A tryptophan, the only one in its chain, sat among the helices of the binding site on a bacterial hemerythrin domain-containing protein. That protein was the target for a three-helix minibinder of 72 residues. All structures described here were computed models, and all binding outcomes were predictions drawn from them, not measurements.

Target sequence: MFSETQTRPSAGEGILGELKESKESPLKKREELFQKLREELVPHMKAEEKTFYQPLMAKKEAREDTMEAMEEHHVAEVVLKELEKMQKGEKWGAKMSVFKELVEHHIKDEESKVFKSAEKALDHDEIQNIMKKFDQEKQKIKKTLK

Starting binder: QNNKDRVRTEDERVAIRERLLREGRRIVRENGLLEGIEILKEMAREIRKYDQGKARILKTVIIMILLEALDQ

Modelled complex:
């Protein structure tokens, strides 16, 4: 029942193919990886906005950090859309490097600032409930991305 | 199995993320990027049964690994 795994020709054929078409192979892989990134990142951001940021915006203790996190989402979304439209060459690579730094910075700031503010504004049960709703919302959004 | 009733501190969350990132990079290195990502997703589904916070952190690790691969 595992016919999904294709048997490839000998290693010799693979080497010749790499020599002839190496540029095309990396670009097609890059496009595939970019789509996988988008499929993971967009539902993650949207679910955070709906289930995490929305209730925190109502809490004075968390509002400022949450507003900043929402702006970081907006900037990431703008850059992501630009990356999606561009040819995936050298200029794309530079923008991708900047995008990676933006997203990594946001993830680290969220873990330090927004979660800390949430602990001041919400009790433990509320935070746990948000985590459940986050998973549910993420799955719903992921289904609509097809 | 493990029931985590208390909310983790920032230091604990950072430590979990760094450990999961190291493990995720190893899994991708050992299995290839696409298969490694699927393994990590399955791990997140299993962890979610017992530790929703850790599962969320692992999902952000998956995003970070994809970003690293695209920034080659």
């Amino acid at each position: 029942m595992f016919s999904e795994t294709q048997t490839r020709p000998s290693a010799g054929e693979g080497i010749l193919g790499e020599l002839k078409e190496s540029k095309e192979s990396p670009l097609k892989k890059r496009e595939e990886l970019f789509q996988k990134l988008r499929e993971e990142l967009v539902p993650h951001m949207k679910a955070e906005e709906k289930t995490f940021y929305q209730p925190l915006m109502a809490k004075k203790e968390a509002r400022e950090d949450t507003m900043e996190a929402m702006e970081e989402h907006h900037v990431a979304e703008v850059v992501l859309k630009e990356l999606e439209k561009m040819q995936k060459g050298e200029k794309w690579g530079a923008k991708m490097s900047v995008f990676k730094e933006l997203v990594e910075h946001h993830i680290k700031d969220e873990e330090s600032k927004v979660f800390k503010s949430a602990e001041k504004a919400l009790d433990h049960d509320e935070i746990q409930n948000i985590m459940k709703k986050f998973d549910q919302e993420k799955q719903k959004i992921k289904k609509t991305l097809k | 199995q493990n029931n985590k009733d208390r909310v983790r501190t920032e230091d604990e969350r950072v430590a979990i993320r760094e450990r999961l990132l190291r493990e995720g990079r190893r899994i991708v290195r050992e299995n290839g990027l696409l298969e490694g990502i699927e393994i990590l997703k399955e791990m997140a589904r299993e962890i979610r049964k017992y530790d929703q916070g850790k599962a969320r952190i692992l999902k952000t690790v998956i995003i970070m690994i994809l970003l690293e691969a695209l920034d080659q």

The binder's third helix lay across nonpolar target residues, including Leu37, Phe99, Val103 and Ile107, while its other helices and opening loop met a largely charged rim. Each variant carried one or two swaps and was compared with the parent, the best design up to that point.

K59R/D71A, both in the third helix, made the binder stickier toward the target in the prediction. Lys59 had faced the like charges of target Lys138 and Lys142. Arg59 stayed near Lys138 but took over a salt bridge to target Asp135 from binder Arg48. Ala71 gave up the aspartate's hydrogen bond to target Ser97 and salt bridge to Lys100, though it still touched that lysine. Neither swap could be credited alone, and both entered the new parent.

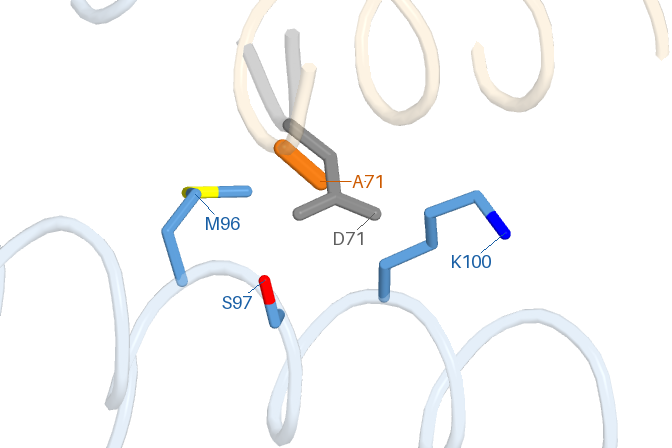
D71A beside target Met96, Ser97 and Lys100, with the old side chain gray, the new one orange and target residues blue. In every panel, a dashed line is a polar contact in that particular model; the text goes by what most predictions agree on, which may be fewer bonds.

When L70V was introduced into the parent, predicted binding held steady. Near the end of the third helix, valine reached the same target residues as leucine: Leu33, Phe34, Leu37, Trp92 and Met96. This greasy patch apparently accepted a slightly shorter hydrophobic side chain. The parent kept Leu70.

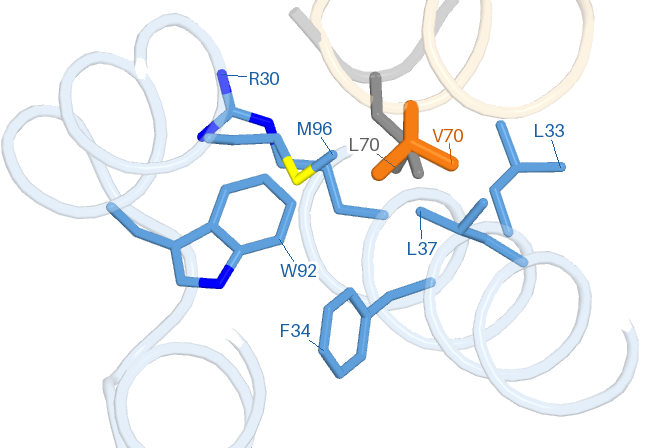
L70V among target Leu33, Phe34, Leu37, Trp92 and Met96.

The binding prediction for L67Q was a large loss. Binder Leu67 had nestled against target Leu37, Phe99, Lys100 and Val103, and with glutamine there the binder could not be placed reliably. A likely reason was that burying an amide costs its hydrogen bonds to water, which this mostly nonpolar surface could not replace. The swap was dropped.

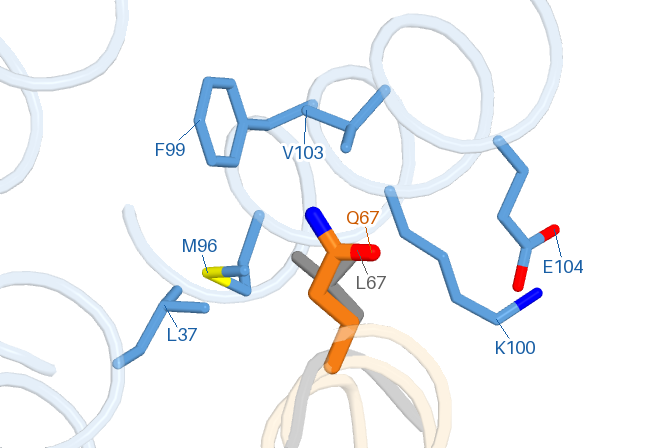
L67Q laid onto the parent's pose, near target Leu37, Phe99, Lys100 and Val103.

With D5T/A71Q, the binder was expected to bind less tightly. In the opening loop, Thr5 preserved a backbone hydrogen bond to target His124. Gln71 kept touching target Lys100 and restored a hydrogen bond to Ser97, while binder Arg17 lost its packing against target Glu111. The added bond may not have repaid the cost of stripping water from glutamine, although the two swaps were not separated. Neither was kept.

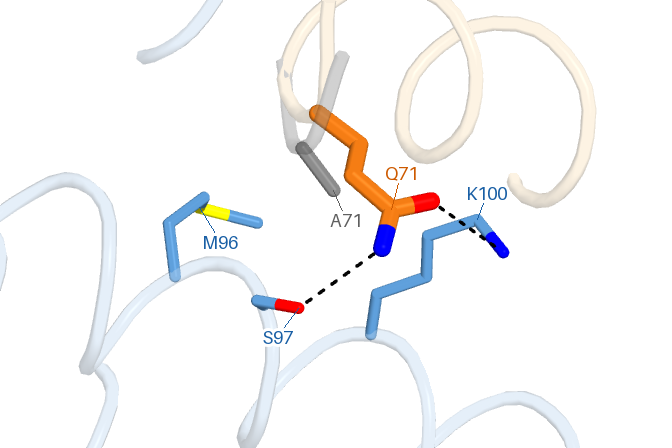
A71Q beside target Met96, Ser97 and Lys100.

L33I, in the second helix, strengthened the binder's modelled grip on the target. Isoleucine touched the target's own Leu33, as leucine had, and binder Leu34 now joined that contact. Farther away, binder Arg56 gained packing against target Phe134, while binder Lys41 lost its packing against target Glu40 and neared Lys36. Branching closer to the backbone may have seated the helices better. Ile33 was carried forward.

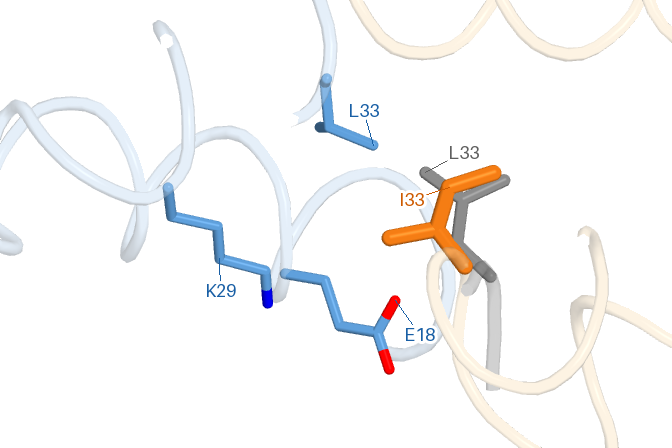
L33I near target Glu18, Lys29 and Leu33.

When E10S/R56T was introduced, predicted binding improved. In the first helix, Ser10 exchanged the glutamate's contact with target Ser112 for a backbone hydrogen bond to Glu119. In the third, Arg56 had formed salt bridges with target Glu48, Glu110 and Glu111 and touched Phe115, Met131 and Phe134; threonine retained only Phe134. Meanwhile, binder Asp11 paired with target Lys116, and binder Val14 met target Glu111. Removing a bulky charged residue perhaps let the first helix settle differently, but the gain belonged to the pair, and both joined the parent.

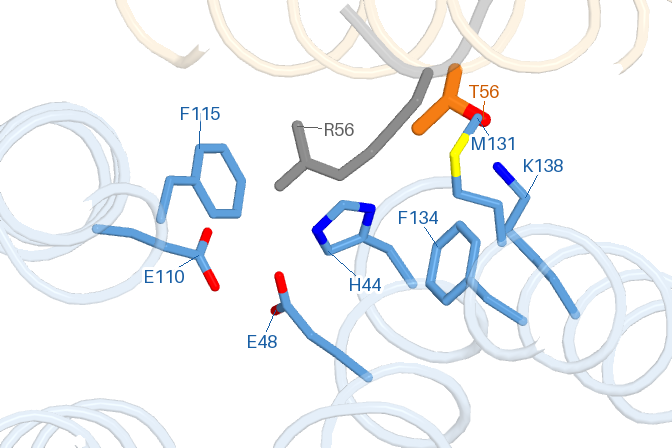
R56T amid target Glu48, Glu110, Phe115, Met131 and Phe134.

The computed result for I63G/L70G was a loss of binding. Binder Ile63 had rested against target Glu40 and Leu41, and binder Leu70 against the patch around target Phe34, Leu37 and Met96. The glycines only grazed the surface. Lost hydrophobic packing and glycine's tendency to loosen a helix could both have contributed. The parent stayed as it was.

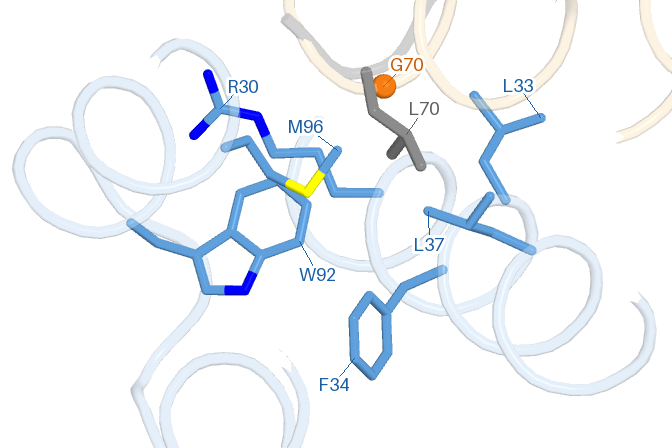
L70G facing target Leu33, Phe34, Leu37, Trp92 and Met96.

With V7I, the binder was expected to bind about as tightly as before. Either side chain in this loop position lay against target His124, Ile127 and Gln128, so the extra carbon found no new partner. A backbone hydrogen bond appeared between binder Ala71 and target Ser97 without evident benefit. Val7 remained.

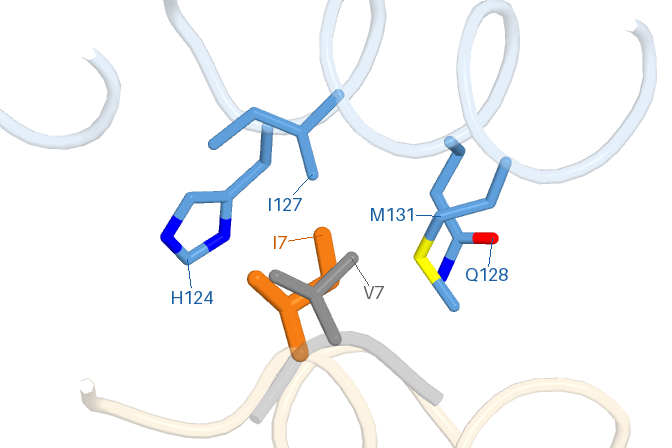
V7I next to target His124, Ile127 and Gln128.

L34F/Q52E left the binder no more or less sticky in the model. Phe34 kept the leucine's contacts with target Lys29, Glu32 and Leu33 and added Lys36, while binder Leu66 lost touch with target Leu33. In the third helix, Glu52 lay against target Asp135 as glutamine had, now bringing like charges together. The effects may have been small or may have cancelled, and neither swap was retained.

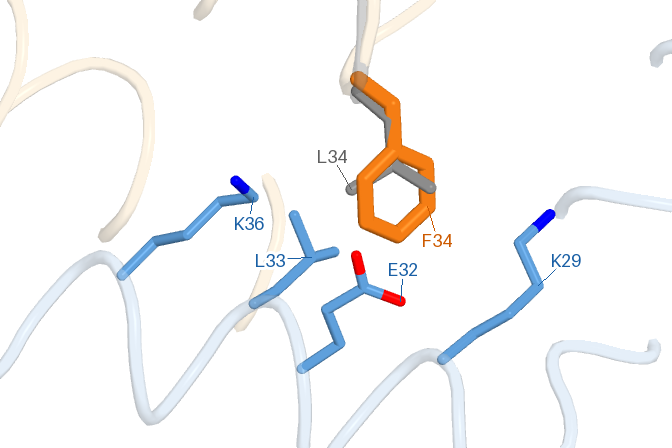
L34F alongside target Lys29, Glu32, Leu33 and Lys36.

When R59K returned lysine to the third helix, computed binding stayed level. In this parent, Arg59 formed a salt bridge with target Glu40 and sat near Lys142, and lysine did the same. Either positive side chain seemed adequate. This hinted that D71A had driven the earlier paired gain, though the surrounding design had since changed. Arg59 stayed.

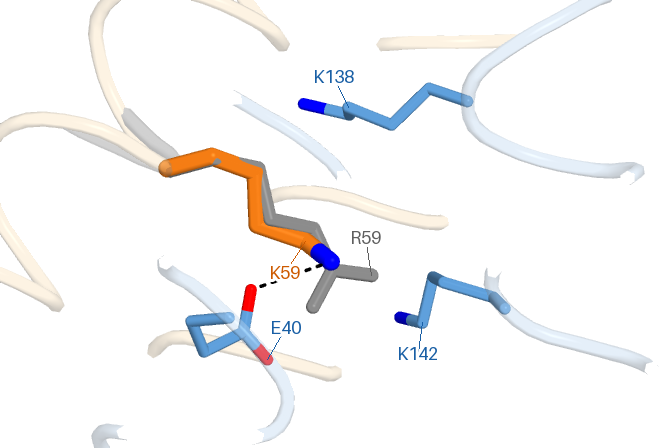
R59K near target Glu40, Lys138 and Lys142.

The prediction for V7Q/R13F was no real change in binding. Gln7 held on to target Ile127 but lost His124 and Gln128. In the first helix, Phe13 gave up the arginine's salt bridge to target Glu119, stayed against Phe115 and also touched Glu111. Aromatic packing may have offset the losses, or these contacts may have mattered little. The parent was unchanged.

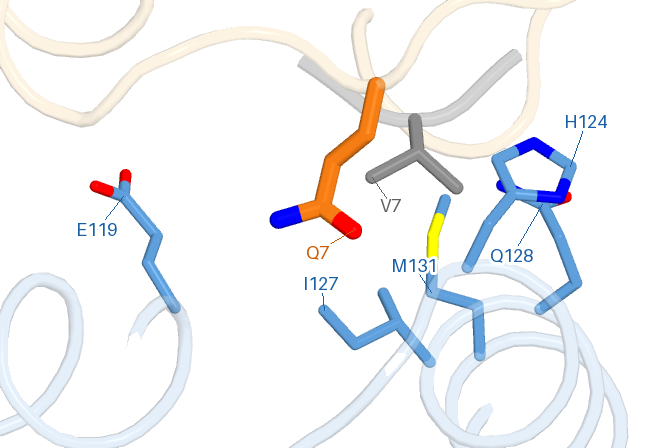
V7Q beside target His124, Ile127 and Gln128.

With L34W, the expected affinity was about that of the parent. Like phenylalanine, tryptophan added target Lys36 to the leucine's contacts, and binder Leu66 again parted from target Leu33. A larger ring seemed to gain little on a rim made mostly of flexible, charged side chains. Leu34 was kept.

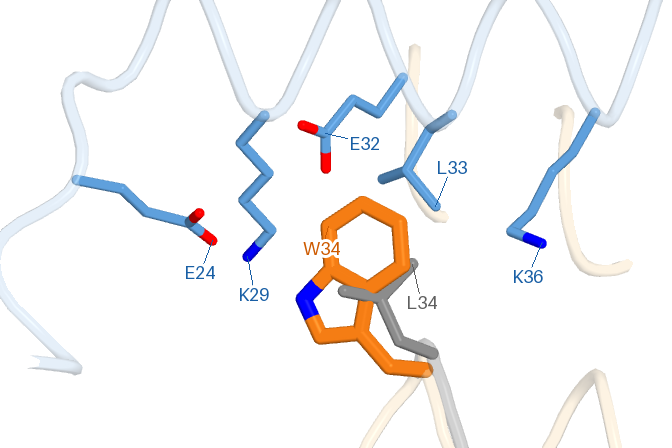
L34W alongside target Lys29, Glu32, Leu33 and Lys36.

Q1T/E68Q made the modelled binder neither more nor less sticky. The binder's first residue had no lasting contact with the target in either form. In the third helix, Gln68 still leaned on target Lys100 and removed a negative charge near Glu104. That repulsion was perhaps already softened by water or by the lysine. Neither swap went forward.

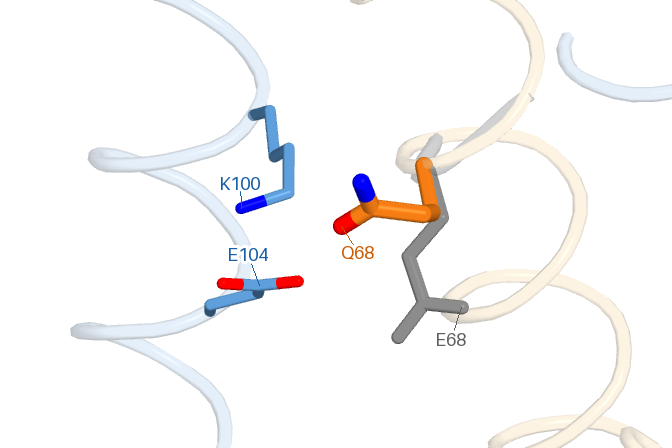
E68Q near target Lys100 and Glu104.

When D11F/L67D was introduced, predicted binding declined steeply. The swaps removed binder Asp11, which had paired with target Lys116, and the leucine that had covered target Leu37, Phe99 and Val103. No dependable arrangement of the complex emerged. Given the result of L67Q alone, a charge on that nonpolar surface was the likelier cause, though D11F could have contributed. Both were discarded.

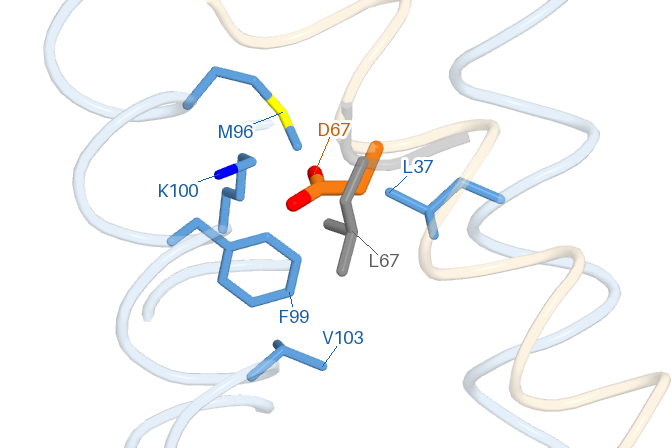
L67D laid onto the parent's pose, near target Leu37, Phe99, Lys100 and Val103.

For V7L/R48K, the computed outcome was essentially unchanged binding. Leu7 kept target His124 and Ile127 but lost Gln128. In the second helix, Lys48 preserved the arginine's salt bridge to target Asp135 while losing Gln139, and binder Gln52 shifted from target Asp135 to Met131. Each swap conserved its position's chemistry, which probably explained the tie. The parent stood.

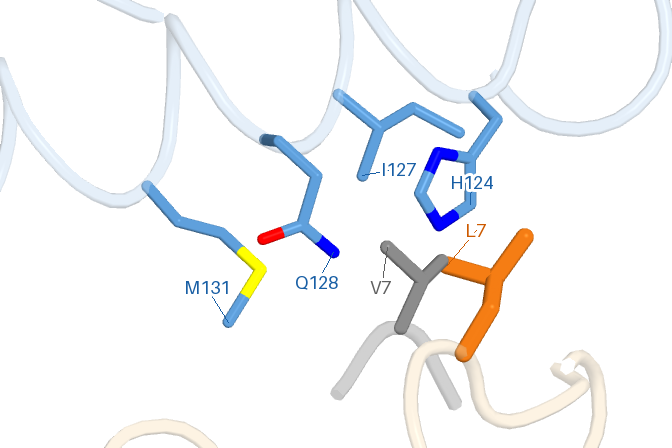
V7L next to target His124, Ile127, Gln128 and Met131.

With S10A/A71L, the binder was expected to hold on about as tightly. Ala10 kept the backbone hydrogen bond to target Glu119, which needed no serine hydroxyl, and added contacts with Phe115 and Lys116. Leu71 reached beyond target Lys100 to Met96 and Ser97. Its apparent fit suggested that polarity, more than size, had been any drawback of aspartate or glutamine there. Neither swap was adopted.

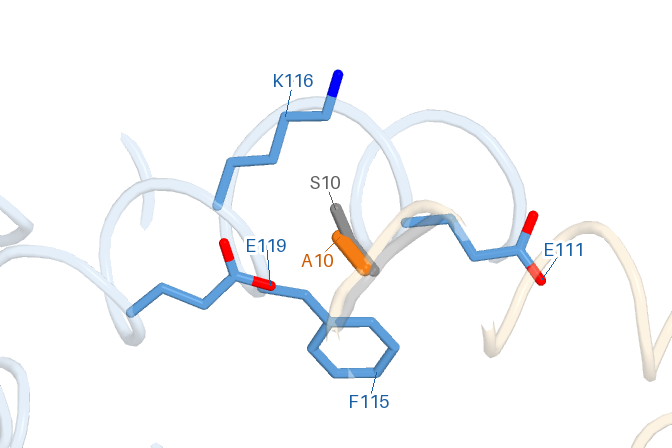
S10A among target Glu111, Phe115, Lys116 and Glu119.

S10A/L34Y left the binder's predicted grip much the same. Ala10 repeated its contacts with target Phe115, Lys116 and Glu119. Tyr34 formed a hydrogen bond to target Glu32 and stayed against Leu33, but lost Lys29. A hydrogen bond at the rim competes with water, which may have limited its worth. The parent kept Ser10 and Leu34.

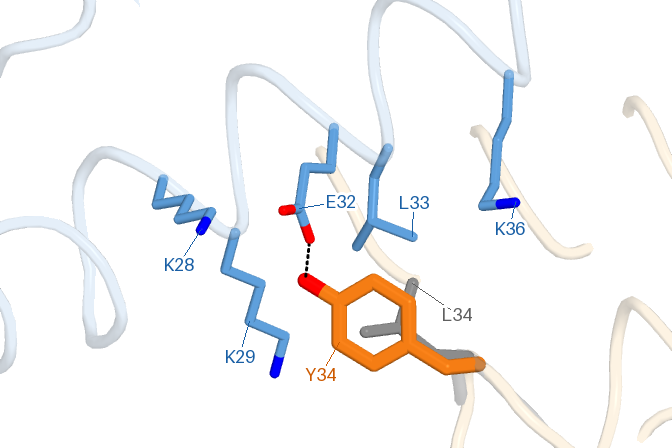
L34Y alongside target Lys29, Glu32, Leu33 and Lys36.

The best design overall carried E10S/L33I/R56T/K59R/D71A and was predicted to bind far better than the start.

Final binder: QNNKDRVRTSDERVAIRERLLREGRRIVRENGILEGIEILKEMAREIRKYDQGKATILRTVIIMILLEALAQ

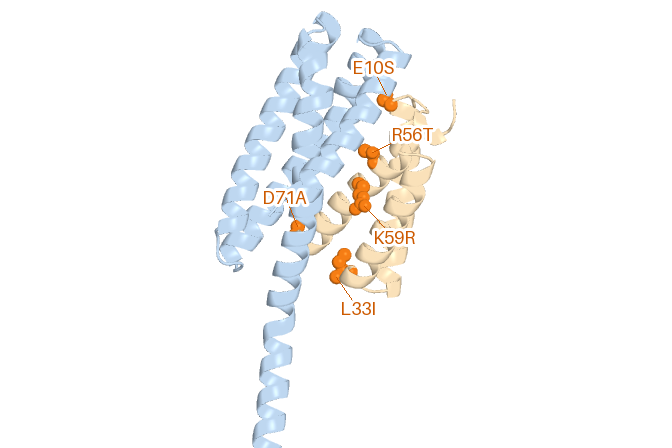
The final complex, with the target pale blue, the binder pale orange and side chains that differ from the start as orange spheres.

Above all, the predictions favored a hydrophobic face on the binder's third helix. They called for leucine at position 67, against target Leu37, Phe99 and Val103. Beside it they favored isoleucine at 63 against target Glu40 and Leu41, and leucine or valine at 70 against target Phe34 and Met96. Binder Thr60, Met64 and Leu66 completed this face but were never varied. Isoleucine at binder position 33 was the only swap to give a predicted gain alone. A nonpolar residue at 71, threonine at 56 and a small residue at 10 also belonged to the better designs, on the evidence of paired swaps.

Around that core, the models accepted arginine or lysine at binder positions 48 and 59, opposite target Asp135 and Glu40. Positions 7 and 34 tolerated several side chains without rewarding extra bulk. The predictions argued against a polar or charged residue at 67, against glycines at 63 and 70 together, and against judging a design by its salt bridges and hydrogen bonds alone, since both improved pairs gave some of them up.